# Tuning a helical minibinder against fatty acid-binding protein 1

A phenylalanine sits on one of the strands of fatty acid-binding protein 1 from Eumeta variegata, offering a broad, greasy ring in a site made of strands, helices and loops. That site is the target for a 68-residue helical minibinder. Every structure and outcome here is a prediction, and none rests on a binding measurement.

Target sequence: MADFAGKLYKYDRSENIEAFLDSINVQGEARAGYINSRPDIKLVNNGDGSFTFDIILGERTISNTFKSGVEFDENMAGIMTTFTVESNKLVQVQKFPSGKVVTITREFSPTELKTVSTVEGWTGSATRYFKAA

Starting binder: DDTERRVAESIKSLYPFSPELVKYARLLERLAALYRAGDLEGARRFRREHEREFREGFRELQDRLARI

Modelled complex:
């Protein structure tokens, strides 16, 4: 991960996002908002054993600061989340109060970031692609 | 109408323990009920009376969904 930390990855495209949103019951204007979003991504190594994962939405940045493998309550919403850092991969598992479990697997390279999202009990997957700035 | 009800359902499914989003879901349900009753003037009034709350609630939901 050291070679990719601090690098900005700009949103490129998505695949199968609508089916993914169906699998987690995201409907209405919330669905349209997600489909139309173009988030950029940065992972920061803080140097103290922690990382900060940034989702950049224009002027706003949405962040999680974590230690690899340590579960926490994401945004105090009751979503129990674990990030695991492995070589060039960042795996995020989100356990929702409803019992839904979302897994987001991110694979970093010098030029690209590929994010694959899956939901426990759902047979499909969704993908987001990003290019290094 | 049906759109507002659907968004409220999404919130209750994903974020039942977020006080801010639960409040927003309740506003959406009240608006949806006015539409179902055919009370379009009441719906417009309600939307105007709570304009800031609807705007802030939608922004909060977008921010929470971005984490997925």
């Amino acid at each position: 991960m050291a070679d990719f930390a601090g690098k900005l990855y700009k949103y490129d495209r998505s695949e199968n996002i609508e089916a993914f949103l169906d699998s987690i019951n995201v409907q209405g204007e919330a669905r349209a908002g997600y489909i139309n979003s173009r988030p950029d991504i940065k992972l920061v190594n803080n140097g103290d054993g922690s990382f900060t994962f940034d989702i950049i939405l224009g002027e706003r940045t949405i962040s999680n600061t974590f230690k690899s493998g340590v579960e926490f309550d994401e945004n105090m919403a009751g979503i129990m989340t674990t990030f695991t850092v492995e070589s060039n991969k960042l795996v995020q598992v989100q356990k929702f109060p409803s019992g839904k479990v979302v897994t987001i697997t991110r694979e970093f390279s010098p030029t690209e970031l590929k994010t694959v999202s899956t939901v426990e009990g759902w047979t499909g997957s969704a993908t987001r692609y990003f290019k290094a700035a | 109408d049906d759109t507002e009800r659907r968004v409220a359902e999404s919130i209750k499914s994903l974020y039942p323990f977020s006080p801010e989003l639960v409040k927003y879901a309740r506003l959406l349900e009240r608006l949806a009920a006015l539409y179902r009753a055919g009370d379009l003037e009441g719906a417009r009034r309600f939307r105007r009376e709570h304009e800031r709350e609807f705007r802030e609630g939608f922004r909060e939901l977008q921010d929470r969904l971005a984490r997925i």

The ring belongs to the target's Phe96. In the starting model, the binder's Leu14 and terminal Ile68 both touch it, while the binder's first and third helices lie against the target's stretch from Asn25 to Ala30. All mutations are in the binder, and each variant is built on and compared with the baseline, the best design so far.

1. With E9I and F58Y, predicted affinity is about level. Position 9 only grazes the target's Asn25 and Gln27 with either side chain, and Tyr58 rests on the target's Glu29 as the phenylalanine did. The added hydroxyl finds no evident partner, and the starting design remains the baseline.

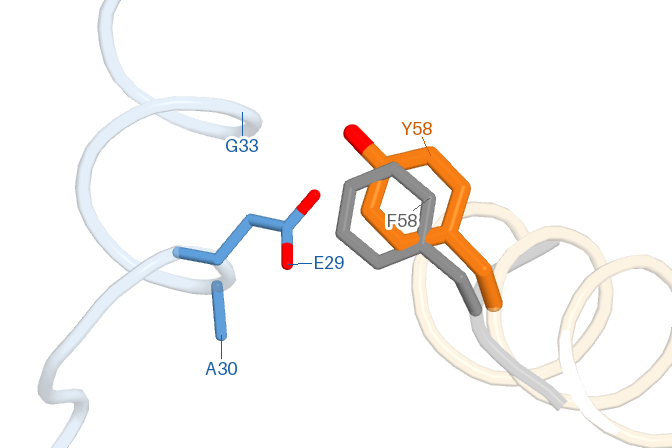
F58Y beside the target's Glu29, Ala30 and Gly33, with the old side chain gray, the new one orange and target residues blue. Only one of the repeated predictions is pictured each time, with dashes for its possible hydrogen bonds; the text goes by what most predictions agree on, which may be fewer bonds.

2. V7T, F17W and R64Y together leave the prediction essentially unchanged. Thr7 hydrogen-bonds to the target's Glu29 backbone, Trp17 to its Ala77 backbone, and Tyr64 leans on Ala77. But the binder's Leu14, Tyr15 and Pro16 lose their nonpolar contacts, so gains and losses may cancel. The baseline stays.

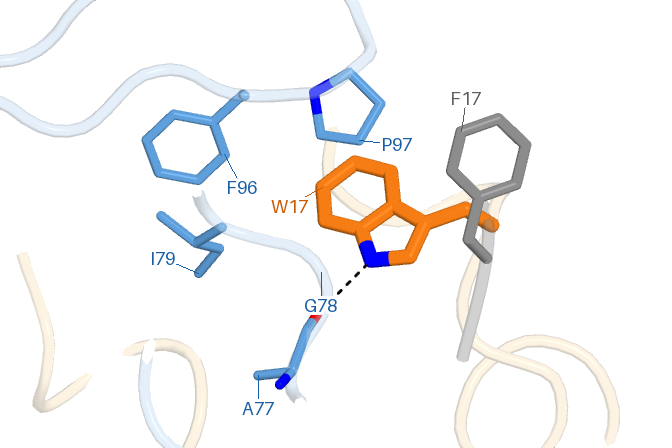
F17W with the target's Ala77, Gly78, Ile79, Phe96 and Pro97.

3. R6L, E9V and L14F come out far behind in the prediction. In the first helix, Phe14 reaches the target's Ile24 as well as Phe96, and Val9 takes up the Gln27 contact that position 6 gives up. The binder's Ser10, however, loses its hydrogen bonds to the target's Asn25 and Gln27 backbone. Extra bulk may nudge the helix out of place.

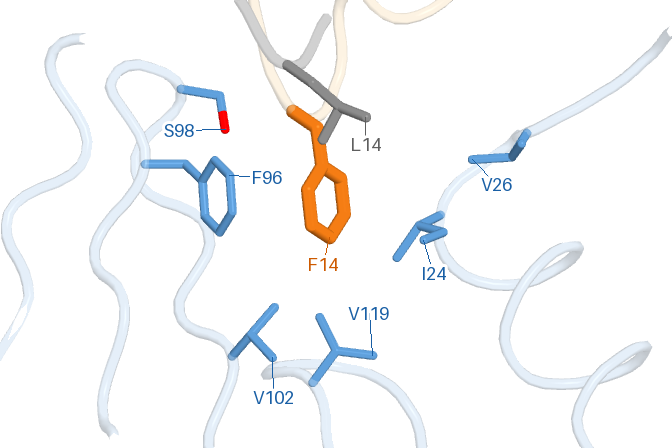
L14F among the target's Ile24, Val26, Phe96, Ser98, Val102 and Val119.

4. Predicted affinity falls sharply with V7I and R64M. Ile7 adds the target's Glu29 to valine's Gly28 contact, while Met64 loses even the arginine's light touch on Asn75 and Ala77. The binder's Arg67 swaps a hydrogen bond to the target's Ser63 backbone for one to Asn75. These small shifts do not explain so large a drop.

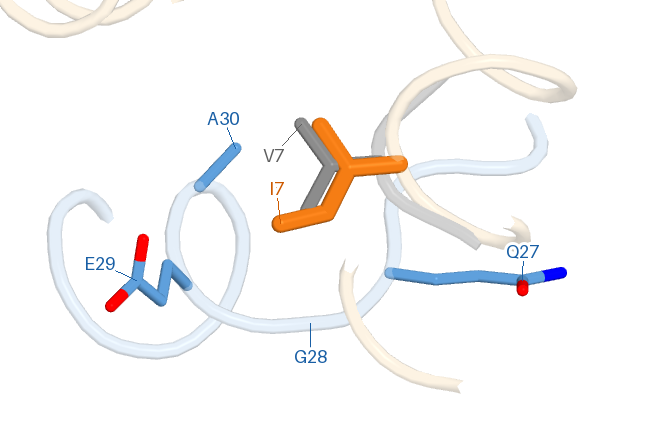
V7I next to the target's Gln27, Gly28, Glu29 and Ala30.

5. F17W and E60P put the design well behind in the prediction. Trp17 spreads over the target's Ala77, Ile79 and Pro97, while Pro60 makes no lasting contact. Proline tends to break helices, and this one sits in the binder's third. Since the tryptophan was tolerated in variant 2, the proline is the likelier cause.

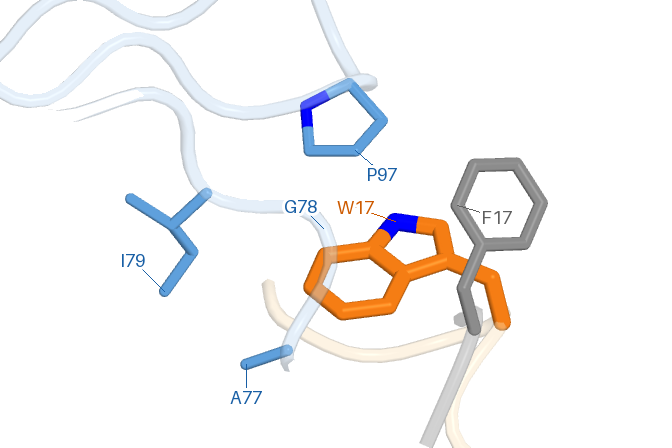
F17W against the target's Ala77, Gly78, Ile79 and Pro97.

6. For E9H, F17I and D63Q, predicted affinity drops steeply. The model cannot place this binder reliably, so its new contacts are unknown. The binder's Asp63 had formed a salt bridge with the target's Arg60, which neutral glutamine cannot reproduce. That is one plausible cost among three changes.

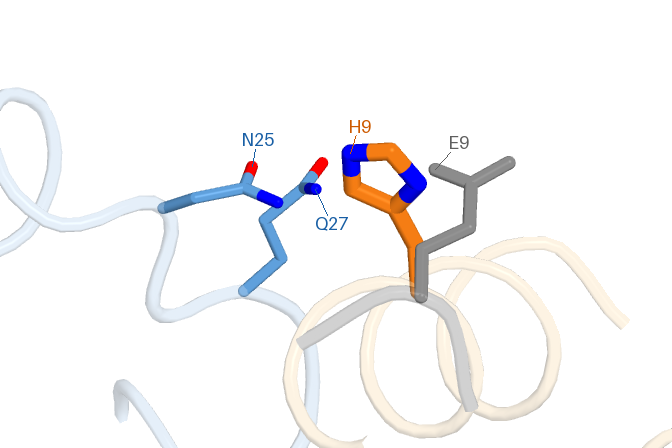
E9H near the target's Asn25 and Gln27, with the variant laid onto the earlier design's pose.

7. T3S and V22M come out ahead in the prediction. Ser3 only brushes the target's Gly28 and Glu29, where threonine pressed on Gly28, and position 22 in the second helix has no steady target contact before or after. The contacts offer no clear reason for the gain. Both mutations enter the baseline.

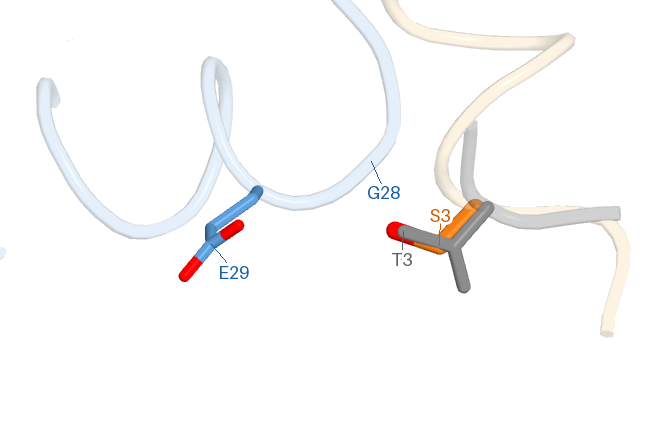
T3S beside the target's Gly28 and Glu29.

8. Predicted affinity rises with R6Q, R44E and F58W. Trp58 covers the target's Ala30 as well as Glu29, and Gln6 extends from Gln27 to Gly28, while position 44 stays clear of the interface. The binder's Ser3 also gains a hydrogen bond to the Glu29 backbone. A broad ring plausibly suits a helix face with such small side chains, though the credit is shared. All three are carried forward.

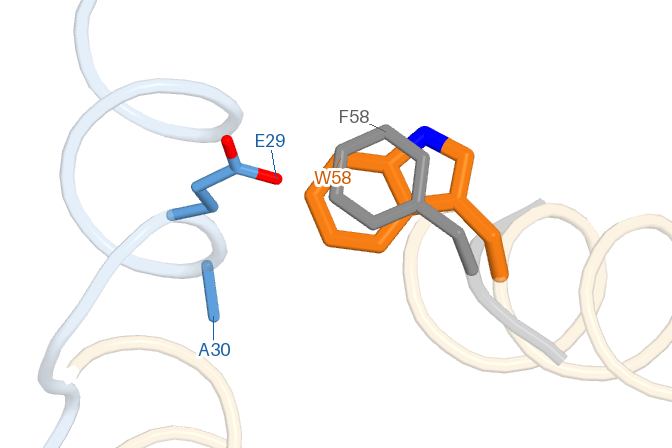
F58W over the target's Glu29 and Ala30.

9. F17G, F46Y and Q62M move the design ahead in the prediction. Met62 settles onto the target's Ala30 and Gly33, which glutamine only skimmed, and the binder's Trp58 now reaches Gly33 too. Gly17 gives up the ring's contact with the target's Pro97, and position 46 stays off the interface. Fuller nonpolar cover of the target helix may be what helps. This becomes the baseline.

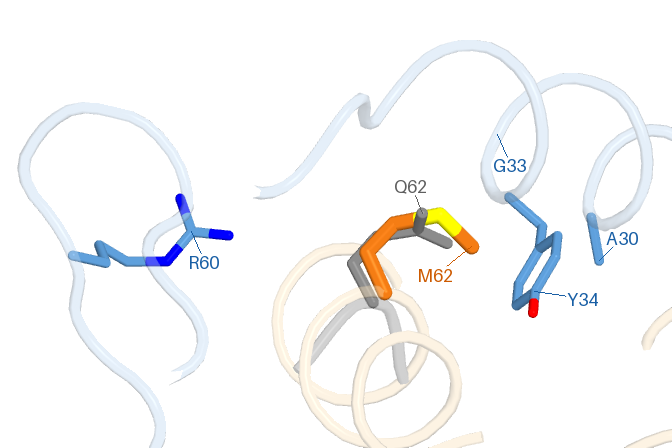
Q62M with the target's Ala30, Gly33, Tyr34 and Arg60.

10. V7L and R59F bring a large fall in predicted affinity. Leu7 meets the target's Ala30 instead of Gly28, and the binder's Ser3 loses its hydrogen bond. Phe59 removes a positive charge beside the target's Arg60 but also loses the contact. Any electrostatic relief seems to be outweighed.

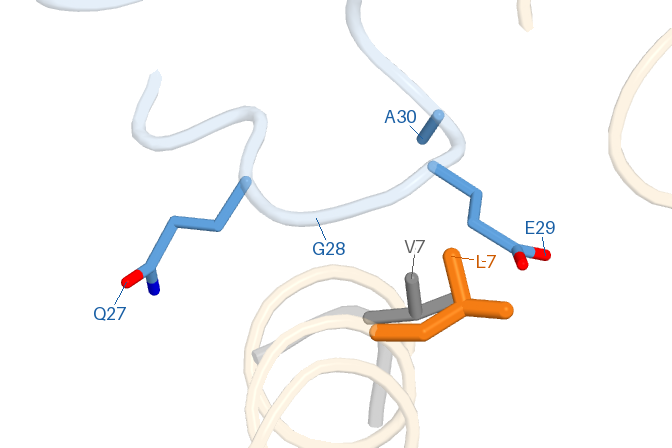
V7L alongside the target's Gln27, Gly28, Glu29 and Ala30.

11. The combination of V7Q, S10N and L14E lands far behind in the prediction. Glu14 keeps the target's Phe96 contact and adds a hydrogen bond to Ser98 and a salt bridge with Lys100, while Gln7 bonds to the Gln27 backbone. Asn10, though, loses both of serine's backbone hydrogen bonds, and the binder's Ser3 and Gln6 lose their hold. The new polar contacts apparently cannot pay for a loosened first helix.

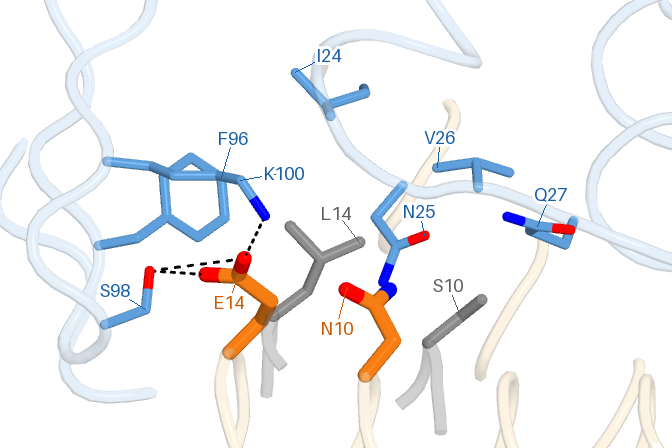
L14E and S10N with the target's Ile24 to Gln27, Phe96, Ser98 and Lys100.

12. With V7N and L65I, predicted affinity falls a long way. Asn7 trades contact with the target's Gly28 for hydrogen bonds to the Glu29 and Ala30 backbone, and Ile65 adds Tyr34 to leucine's Val26 contact. Meanwhile the binder's Trp58 leaves the target's Gly33, and its Ala66 leaves Leu57, suggesting that the third helix sits less well.

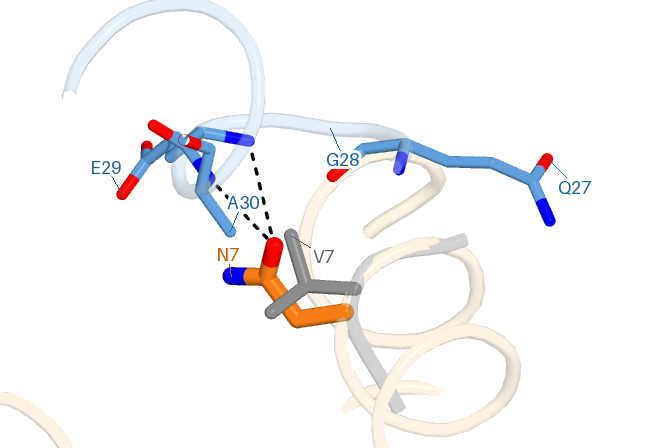
V7N facing the target's Gln27, Gly28, Glu29 and Ala30.

13. E9D, R59K and L61E trail the baseline badly in the prediction. Asp9 loses its faint contact, and Lys59 no longer touches the target's Arg60. Glu61 presses on the target's Ala30, placing a charge against a methyl group and next to acidic Glu29, which could be costly. The first helix also loses contacts with the target's Gly28.

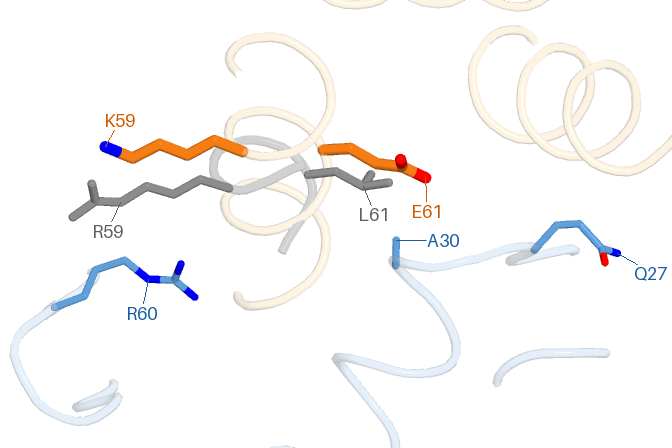
L61E and R59K near the target's Gln27, Ala30 and Arg60.

14. Y15F and R59Q make no real difference to predicted affinity. In the binder's loop, Phe15 rests on the target's Ile79 just as tyrosine did, so the hydroxyl looks dispensable. Gln59 keeps the contact with the target's Arg60 and replaces a like-charge pairing with a hydrogen bond, though the binder's Ile68 slips off Ile24. The baseline is unchanged.

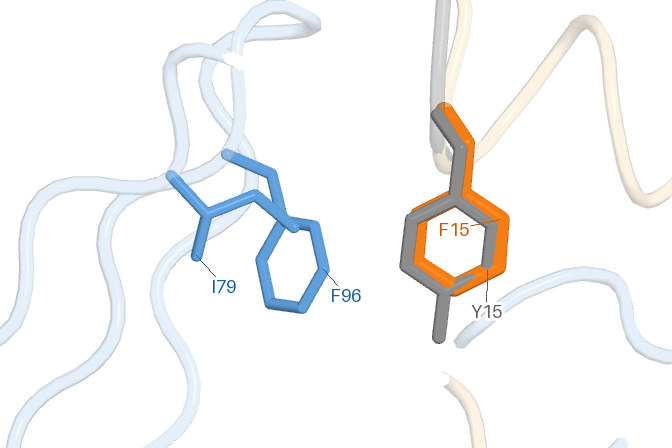
Y15F beside the target's Ile79 and Phe96.

15. Predicted affinity falls with S3G, R64L and R67N. The binder's Arg67 had touched the target's Ile62, hydrogen-bonded to Ser63 and Asn64, and formed a salt bridge with Glu74. Short, neutral asparagine loses these, although it bonds to Asn75 and keeps a backbone bond to Gln94. Gly3 also drops serine's hydrogen bond, and Leu64's added contact with the target's Ala77 seems too little to compensate.

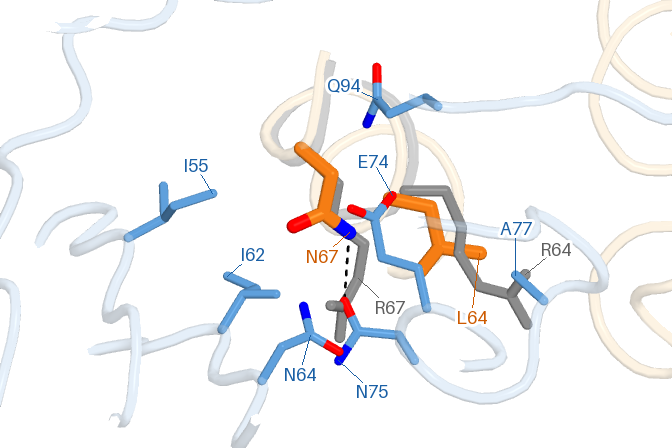
R67N and R64L among the target's Ile55, Ile62, Asn64, Glu74, Asn75, Ala77 and Gln94.

16. S3Y and S10H come out well behind in the prediction. Tyr3 lies on the target's Gly28 and Glu29 without serine's hydrogen bond, and His10 keeps the bond to Asn25 but not to Gln27. The binder's Gln6 and Val7 both leave Gly28, as though the rings prop the helix away from the target loop.

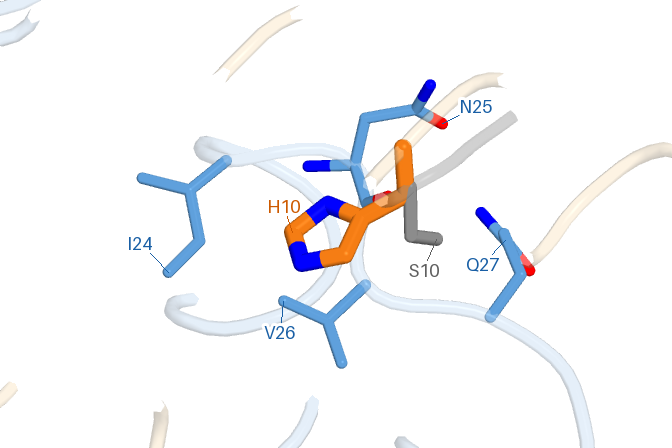
S10H against the target's Ile24, Asn25, Val26 and Gln27.

17. Making L14A, S18Y and E60S lowers predicted affinity substantially. Ala14 scarcely reaches the target's Phe96, and Ser60 touches nothing steadily. Tyr18 gains a hydrogen bond to the target's Asn75 and a contact with Ala77, but the binder's Ser10 loses its bond to Gln27. Alanine may be too short to replace leucine against the ring.

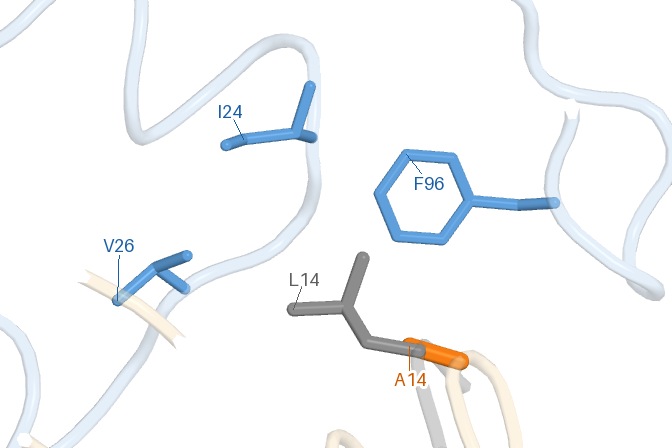
L14A with the target's Ile24, Val26 and Phe96.

18. S10R, L14E and L65M finish far behind in the prediction. Glu14 again pairs with the target's Lys100, and Met65 adds a contact with Tyr34. Arg10 bonds to the target's Ile24 backbone instead of Asn25 and Gln27, while the binder's positions 3, 6 and 7 lose contacts around Gly28. Once more, a larger residue at position 10 accompanies a looser first helix.

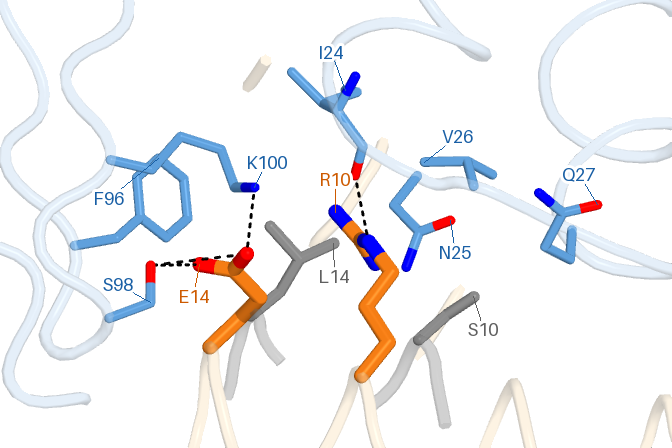
L14E and S10R with the target's Ile24 to Gln27, Phe96, Ser98 and Lys100.

19. Predicted affinity falls heavily with E9I, S10F and Y15V. Phe10 lies against the target's Asn25 and Val26 but cannot make serine's hydrogen bonds. Val15 still touches the target's Ile79, and Ile9 has no steady contact. E9I was tolerated in variant 1, so suspicion falls mainly on the other two.

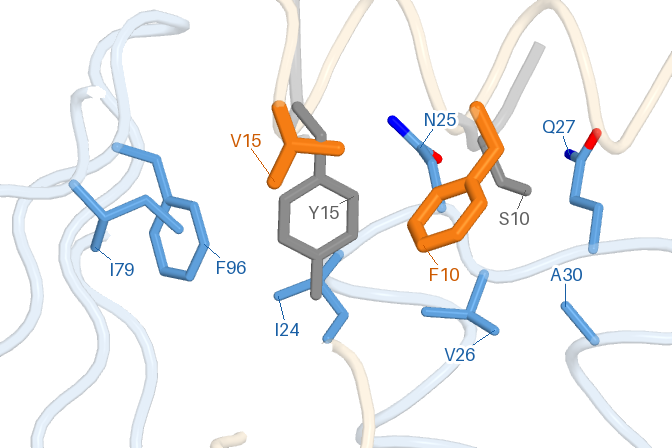
S10F and Y15V among the target's Ile24 to Gln27, Ala30, Ile79 and Phe96.

The best design overall is variant 9, carrying T3S, R6Q, F17G, V22M, R44E, F46Y, F58W and Q62M. It comes out far ahead of the start in the prediction, and its interface is modelled with confidence.

Final binder: DDSERQVAESIKSLYPGSPELMKYARLLERLAALYRAGDLEGAERYRREHEREFREGWRELMDRLARI

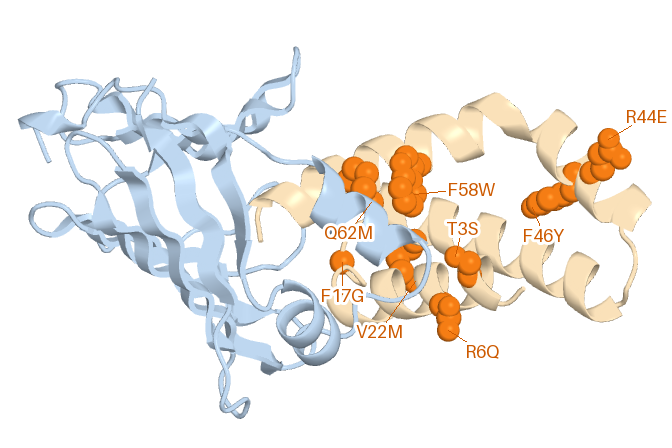
The whole final complex, with the target pale blue, the binder pale orange and side chains that differ from the start as orange spheres.

What does this target want? Because mutations always came in groups, the lessons are inferences. Along the target's Asn25 to Glu29, the predictions favor small binder side chains: serines at positions 3 and 10 to hydrogen-bond to the backbone, and valine at 7, where only similarly sized threonine was tolerated. Over the target's Ala30 and Gly33, they favor large, mostly nonpolar ones, Trp58 and Met62, with the binder's Leu65 on nearby Val26.

The predictions also favor keeping the binder's Leu14 and Ile68 against the target's Phe96, and an aromatic ring at position 15 against Ile79. The binder's Asp63 and Arg67 supply matching charges for the target's Arg60 and Glu74, while position 59 can be arginine or glutamine. They argue against enlarging position 10, putting proline in the third helix, and making position 14 bulkier, smaller or charged, even when the change brings a new salt bridge.